Scientist: The target is a cupin domain-containing protein from Pseudoalteromonas, possibly just one domain of it, and the binder is a 66-residue minibinder.

The target sequence is: MNSVFDHSKKNILVLPQSLYTMTDVVPLLHTENTGIFYKSLRHDLVDVEFYTNTPCLVYIESGQETITTSENKTHELHAGSAVFLPQGLNVHSDYVRTTSSLKAYLTFFDEDVISEFLSTYKVNKSQPSKIVRATSLLKIQCDDLVKTYFDSIQKLHKRTCNTAPLLKVKLLELLYLLAIYDKAIYQTLVQSKHTTYPPKRNITRLLNNPNTLKLTIKI

The starting binder is: SEFSPEEIEYRKSIRINLIQSYFRKHFGIKKDYTEELEKMSLDELGELADALIQLAAYREWEREGR

Computed backbone of the complex, before any changes:
């Protein structure tokens, strides 16, 4: 029982950490806590609940996916588009297969990378129209630069080039690319921490999980 | 089988590293359990990692609920 589908039937998905245990997800460039992941889904996945433990960019390579926030706002994503999900976001995802399977990249940005971007990226001083409370997510339309970026990550993966310094460089590059497409990325990163309610429906399953009980007995 | 033996060992190493990171950072367990963890199957390691992830998240969400 190892796919995203199998996990979603039991648990809320805690991202990125839950991705490390899913067989239909490939960690392309990563540490034990964060990275760039490639998912390829072959089956419908309706009402999958997940929580962003770390800010995340979802880029759709093929297929389509619908994301619904806790405020009941629904966002449809198609190939070539991306969504930035702030830290602490509880969302629901729906994928219904049409002619193409869903293939997407999930990229997670740790605090060190975000802090470096915010300290180095020069924001034009023009009066912002206001600090508007960011929505729960930011949709970004991308082009071939982002596709080429992720193609290069696939090549690094094939050559087994996986180090934490390289990951940091690539994450920073991606933030600068996103800033080309949407100037709101800077303000969104400043406001990336959102608090939603803790998920309650996992408590009984978590407490009755055989591995949790086994760990408790041994420790 | 979707995975070669090499892919299985690679994915096991990722899961072992994740489990030991959770032991240290979330549960205060500093002992190295590599030998014990390497005896577990890929599926068993996945189930253990999932349990630790959920338990750590539950603890943090309870604290933040104040």
């Amino acid at each position: 029982m190892n796919s995203v589908f199998d996990h979603s039937k039991k648990n809320i998905l805690v991202l990125p950490q839950s991705l490390y245990t899913m067989t239909d997800v490939v960690p392309l460039l990563h540490t034990e806590n964060t990275g760039i992941f490639y998912k390829s889904l072959r089956h419908d996945l309706v009402d999958v609940e997940f929580y962003t433990n770390t800010p995340c960019l979802v880029y759709i390579e093929s297929g389509q996916e619908t994301i619904t926030t806790s405020e009941n706002k629904t966002h449809e994503l198609h190939a070539g588009s991306a969504v930035f999900l702030p830290q602490g976001l509880n969302v629901h995802s729906d994928y219904v297969r049409t002619t193409s399977s869903l293939k997407a990249y999930l990229t997670f940005f740790d605090e060190d990378v975000i802090s470096e971007f915010l300290s180095t990226y020069k924001v034009n001083k023009s009066q912002p129209s206001k600090i508007v409370r960011a929505t729960s997510l930011l949709k970004i339309q991308c082009d071939d630069l982002v596709k080429t970026y992720f193609d290069s990550i696939q090549k690094l993966h094939k050559r087994t080039c996986n180090t934490a310094p390289l990951l940091k460089v690539k994450l920073l590059e991606l933030l600068y690319l996103l800033a080309i497409y949407d100037k709101a990325i800077y303000q969104t990163l400043v406001q990336s921490k959102h608090t939603t309610y803790p998920p309650k429906r996992n408590i009984t399953r978590l407490l009755n999980n055989p591995n949790t009980l086994k760990l408790t007995i041994k420790i | 089988s979707e995975f070669s033996p090499e892919e299985i060992e690679y994915r096991k190493s990722i899961r072992i590293n994740l489990i030991q990171s959770y032991f240290r950072k979330h549960f205060g367990i500093k002992k190295d359990y590599t030998e014990e963890l390497e005896k577990m199957s890929l599926d068993e390691l996945g189930e253990l990692a999932d349990a630790l992830i959920q338990l750590a998240a539950y603890r943090e969400w309870e604290r933040e609920g104040r």

Where does it sit?

Colleague: Mostly on the target's N-terminal region, across a helix bearing Gln17, Tyr20 and Thr21, strand residues such as Val14, Val25, His30 and Tyr51, and nearby loops. The binder presents its first and third helices. All structures and outcomes here are model predictions, plausible but unverified.

Scientist: Each round is compared with the best design so far, the reference. In the first, does Arg66→Gln reduce the binder's affinity?

Colleague: Yes, predicted affinity falls. Neither side chain at the binder's tail makes steady contact, so the local contacts don't explain it. The pose shifts, though. Binder Tyr58 gains target Ile219, but binder Arg11 loses its hydrogen bonds to the backbone of target Met22 and Val25, and binder Asp50 loses target His7.

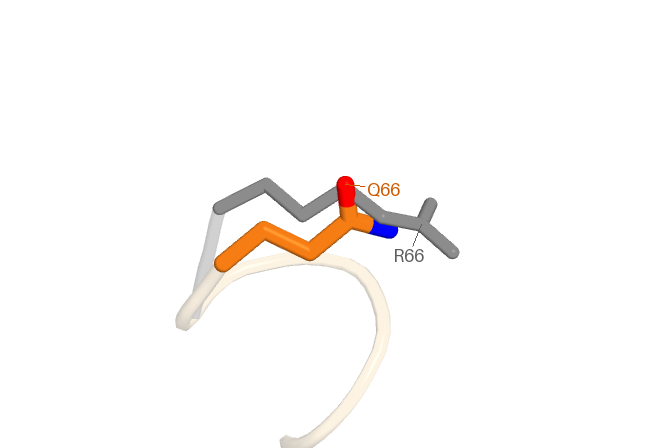
Arg66→Gln, with no target residue close enough to draw; close-ups show old side chains in gray, new ones in orange and target residues in blue. The close-ups each come from a single predicted structure, whose polar contacts are dashed; the discussion ignores those that don't recur across predictions.

Scientist: Does Lys25→Tyr + Trp61→Gln strengthen the binder's hold?

Colleague: No, modelled binding is far weaker, with no reliable placement. In the reference, Lys25 in the first helix only grazes target Asn33, while Trp61 in the third rests on target Ile12, Val14 and Tyr51. Polar glutamine may cover that greasy patch poorly, but neither change is tested alone.

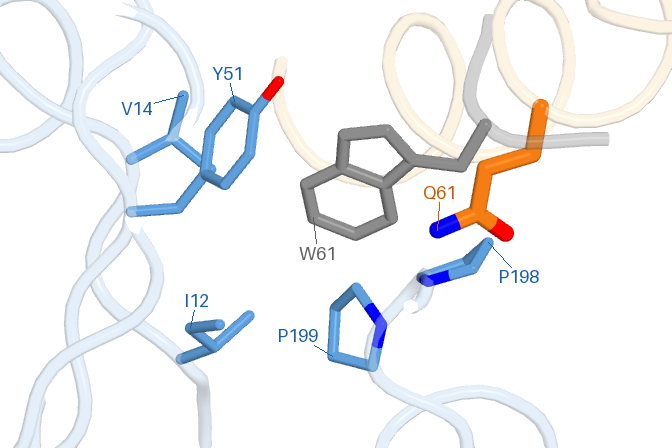
Trp61→Gln, overlaid on the reference pose beside target Ile12, Val14 and Tyr51.

Scientist: How does Arg15→Lys + Asp50→Glu fare against the reference?

Colleague: Far worse in the prediction, which finds no convincing pose. The original residues converge on target Thr21 from different helices: Arg15 hydrogen-bonds to its backbone, and Asp50 bonds to it and to target His7. Both changes preserve charge, so reach and geometry probably matter for at least one.

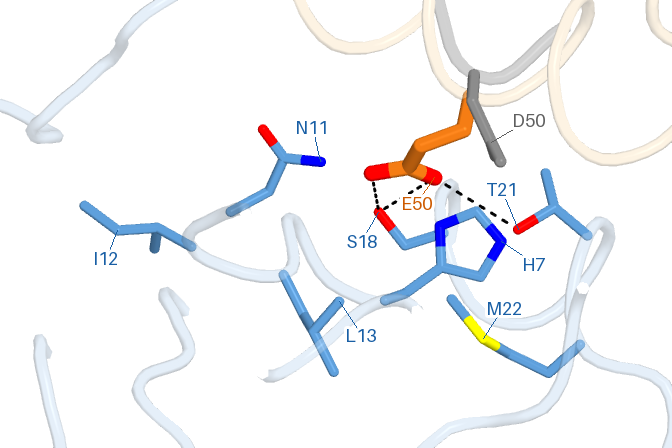
Asp50→Glu, with target residues including His7, Ser18 and Thr21.

Scientist: Does Glu2→Ser + Asp43→Glu + Ala57→Phe lower affinity?

Colleague: No, computed affinity rises, and this becomes the reference. The pose shifts. Binder position 2 has no steady contact either way, and position 43 trades a hydrogen bond to target Asn2 for a brush with Met1. In the third helix, Ala57 hardly reaches target Val14, whereas Phe57 lies against Ile12, Val14, Tyr51 and Pro199. Covering that hydrophobic patch is the likeliest benefit, though it isn't isolated.

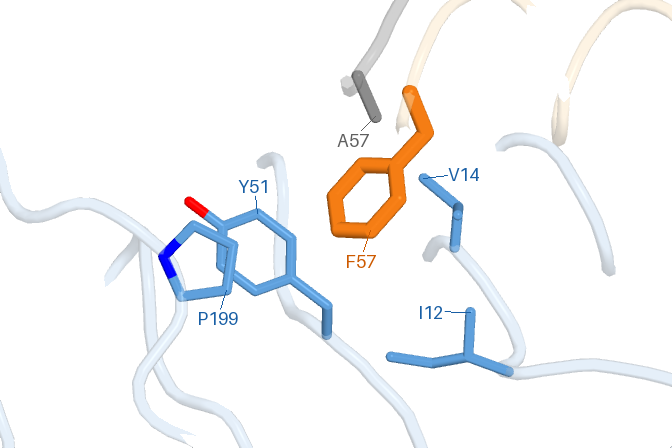
Ala57→Phe, with target Ile12, Val14, Tyr51 and Pro199.

Scientist: Does Ala49→Met + Leu55→Phe tighten binding?

Colleague: No, binding is predicted to weaken. Both sit in the third helix. Met49 presses on target Thr21, which alanine only skims, and position 55 makes no steady contact before or after. Binder Trp61 also picks up target Arg201. These added contacts don't account for the decline.

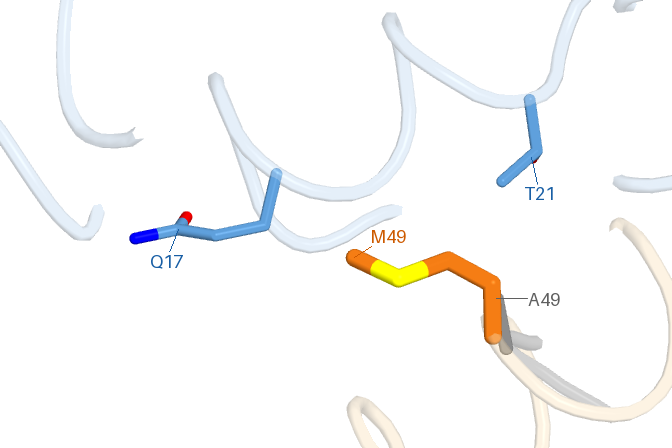
Ala49→Met, with target Gln17 and Thr21.

Scientist: How does Ser1→Arg + Asp50→Ser + Phe57→Trp compare?

Colleague: It fares worse in the model and adopts a different pose. The binder's first residue moves from grazing target Met1 to grazing Thr68, Asn72 and Thr74. Ser50 lies against target Tyr51, without aspartate's bonds to His7 and Thr21. Trp57 leaves the hydrophobic patch for target Gln17, Asn33 and Asn53. Lost anchoring or extra bulk could be responsible.

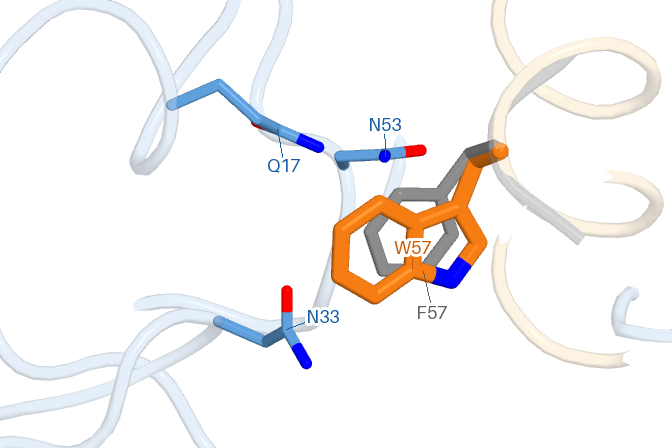
Phe57→Trp, with the old binder overlaid on the new pose near target Gln17, Asn33 and Asn53.

Scientist: Does Phe3→Trp + Arg11→Met + Leu18→Asn cost affinity?

Colleague: Yes, expected affinity drops sharply, and the binder has no dependable position. In the reference, Phe3 in the opening loop rests on target Thr23, and Leu18 in the first helix on target Tyr20. Methionine cannot donate Arg11's hydrogen bonds to the target backbone, and asparagine is a poor hydrophobic substitute for leucine. Any of the three may contribute.

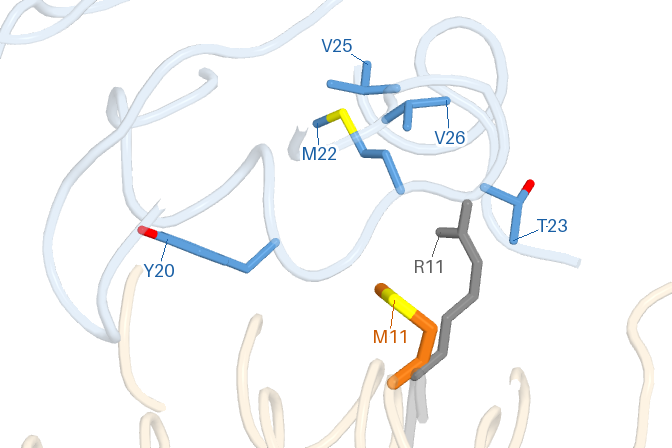
Arg11→Met, with target Tyr20, Met22, Thr23, Val25 and Val26.

Scientist: Does Gly46→Trp strengthen the hold?

Colleague: No, predicted binding becomes much weaker. Gly46, in the third helix, just reaches target Thr21. Tryptophan leans on Thr21 and Asn2, while binder Asp50 loses its bond to Thr21 and bonds to target Asn11 instead. This lone change suggests that bulk here disrupts the neighbouring polar anchor.

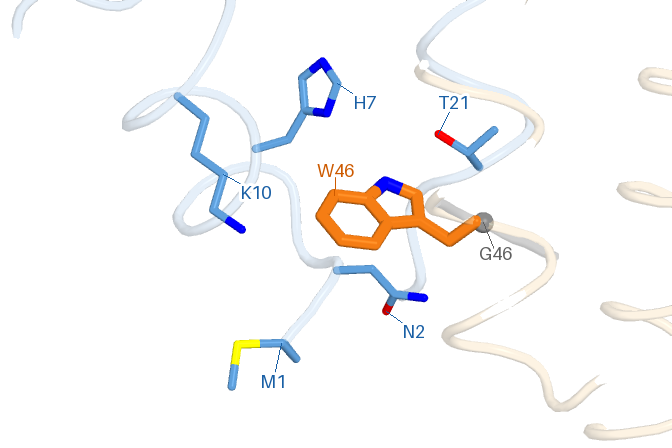
Gly46→Trp, with target residues including Asn2, His7 and Thr21.

Scientist: How does Arg11→Asp + Phe57→Pro fare?

Colleague: Far worse by prediction, with no trustworthy pose. Aspartate is short and negative, unsuited to the backbone carbonyls of target Met22 and Val25 that arginine presumably engages. Proline removes the ring covering target Ile12, Val14 and Tyr51, and may kink the third helix. Either could be enough.

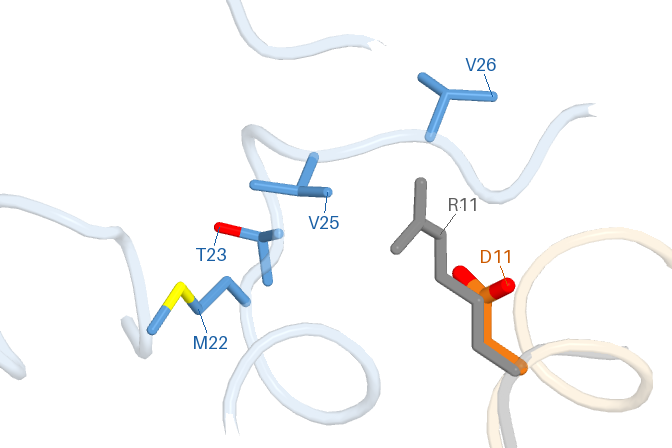
Arg11→Asp, overlaid on the reference pose beside target Met22, Thr23, Val25 and Val26.

Scientist: Does Arg11→Lys + Ala51→Val + Phe57→Trp reduce affinity?

Colleague: Yes, modelled affinity falls steeply, and placement is again uncertain. Lysine keeps the charge but lacks arginine's broad hydrogen-bonding group for the target backbone. Binder Ala51 has no steady contact to lose, though valine favors helices less. Tryptophan may be too large for Phe57's patch. These effects can't be separated.

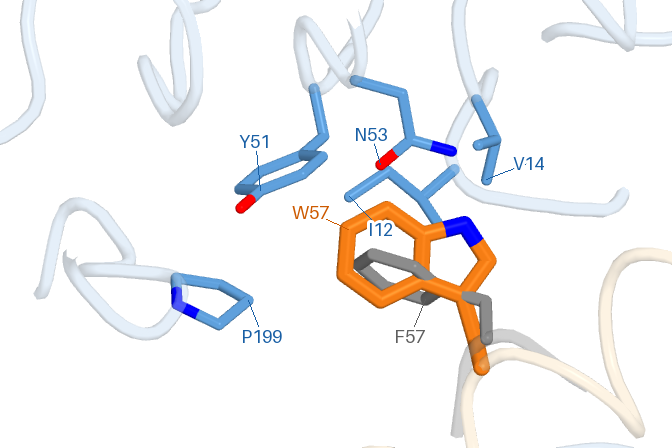
Phe57→Trp, overlaid on the reference pose near target Ile12, Val14, Tyr51 and Pro199.

Scientist: Does Leu48→Lys improve the binder's grip?

Colleague: Yes, computed binding strengthens, and this is the new reference. Leu48, in the third helix, touches target Leu215 in the starting design but has no steady partner by now. Lysine hydrogen-bonds to the backbone of target Thr216 and Lys218. Binder Phe23 also gains target Ile217, and binder Phe27 gains Leu213 and Ile217. The long, charged side chain may help gather the target's C-terminal tail against the binder.

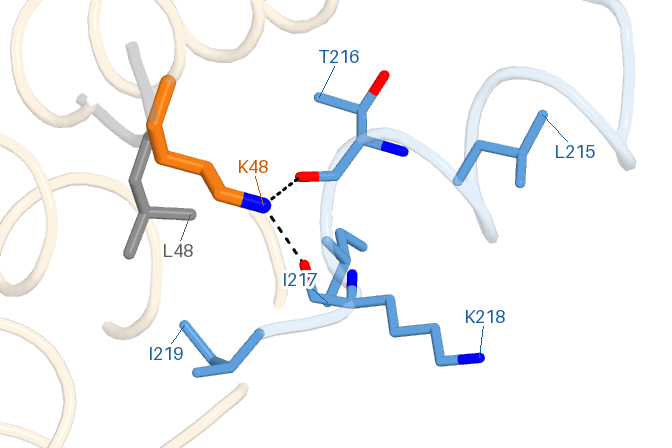
Leu48→Lys, with the target stretch from Leu215 to Ile219.

Scientist: How does Leu18→Phe + Asp50→Ser do against that reference?

Colleague: It is predicted to fare far worse. Phe18 keeps target Tyr20 and adds Gln17, but Ser50 holds only target His7, losing Thr21. Binder Arg15 gains a bond to target Asn2, while binder Arg11 loses target Met22 and binder Phe23 loses target Ile217 and Ile219. Serine may be too short to bridge the site, or the new ring may displace the first helix.

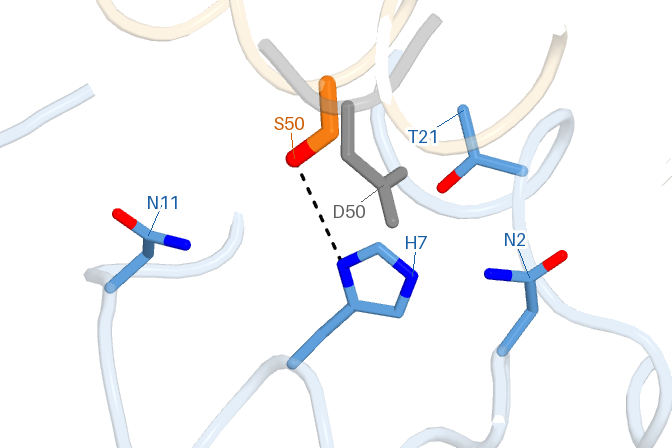
Asp50→Ser, with target Asn2, His7, Asn11 and Thr21.

Scientist: Does Tyr10→Trp + Glu64→Arg weaken affinity?

Colleague: No, expected affinity increases, so this becomes the reference. In the first helix, Tyr10's hydrogen bond to target His30 gives way to Trp10 resting on target Pro27 and His157. Binder position 64 goes from brushing target Pro198 to no steady contact. The broad indole plausibly suits those ring-shaped neighbours, although the charge reversal could also contribute.

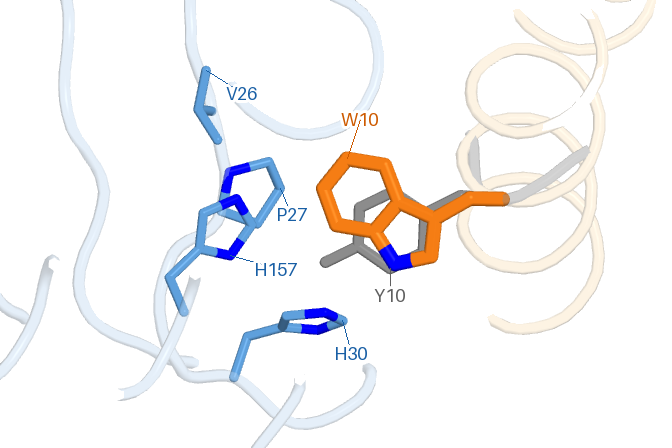
Tyr10→Trp, with target Val26, Pro27, His30 and His157.

Scientist: Does Arg11→Ser + Asn17→Asp + Tyr58→Ser strengthen binding?

Colleague: No, modelled binding is much weaker, and the pose shifts. Neither serine makes steady contact, so Arg11's hold on target Met22, Thr23 and Val25 disappears, along with Tyr58's on target Ile12. Binder Asp17 grazes target Glu32 as asparagine does, now with a like charge. Binder Trp61 gains target Pro199, apparently too little to compensate.

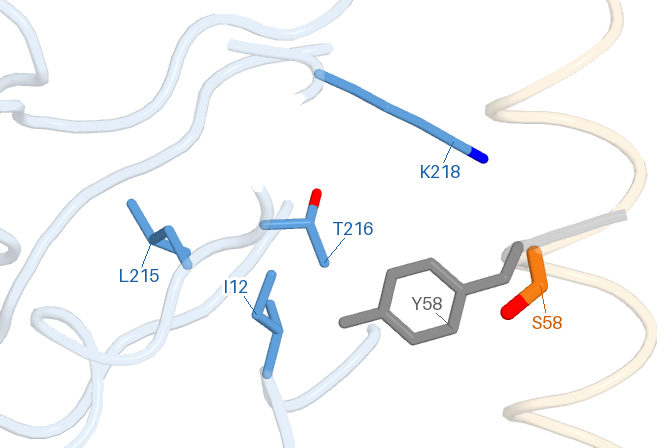
Tyr58→Ser, with target Ile12, Leu215, Thr216 and Lys218.

Scientist: How does Phe23→Tyr + Trp61→Phe fare?

Colleague: About equally in the prediction, so the reference stays. Phe23, in the first helix, has no steady contact at this point, while Tyr23 reaches target Ile219. Binder position 61 moves from target Tyr197 to Pro198 and Pro199, and binder Ala51 gains target Thr216. These aromatic swaps seem tolerated together, perhaps because this edge of the interface can rearrange.

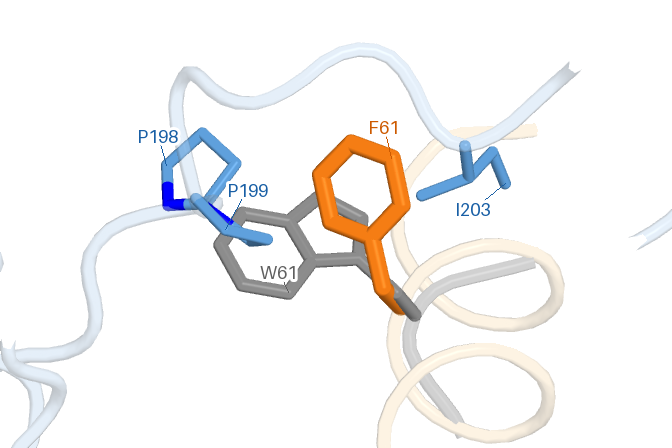
Trp61→Phe, with target Pro198, Pro199 and Ile203.

Scientist: Which design comes out best overall?

Colleague: The one carrying Glu2→Ser + Tyr10→Trp + Asp43→Glu + Leu48→Lys + Ala57→Phe + Glu64→Arg. It is predicted to bind far better than the start, with a confidently modelled interface.

Its sequence is: SSFSPEEIEWRKSIRINLIQSYFRKHFGIKKDYTEELEKMSLEELGEKADALIQLAFYREWERRGR

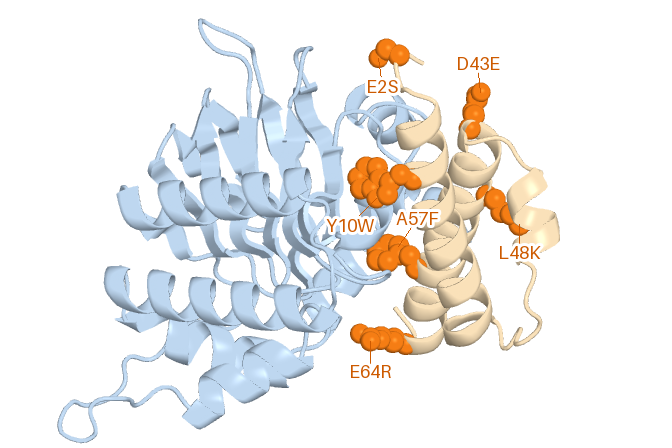
The final complex, with the target pale blue, the binder pale orange and side chains that differ from the start as orange spheres.

Scientist: What does this target want from a binder?

Colleague: The predictions favor precise polar anchors flanked by hydrophobic packing. The anchors are binder Arg11, for the backbone of target Met22 and Val25, and binder Arg15 and Asp50, around target Thr21 and His7. Every variant replacing one does worse, though always with other changes alongside.

For packing, they favor binder Trp10 on target Pro27 and His157, Ile14 and Leu18 on target Tyr20, and Ile53, Phe57 and Tyr58 over the patch around target Ile12 and Val14. Binder position 61 seems to accept tryptophan or phenylalanine. Lysine at binder position 48 helps on its own, although its contacts with the target's tail don't persist in the final model.

They disfavor bulk at binder position 46, and combinations that put tryptophan or proline at 57 or trade interface aromatics for polar side chains. Extra contacts appear to be a poor bargain when they disturb the hydrogen bonds around target Thr21 and Met22.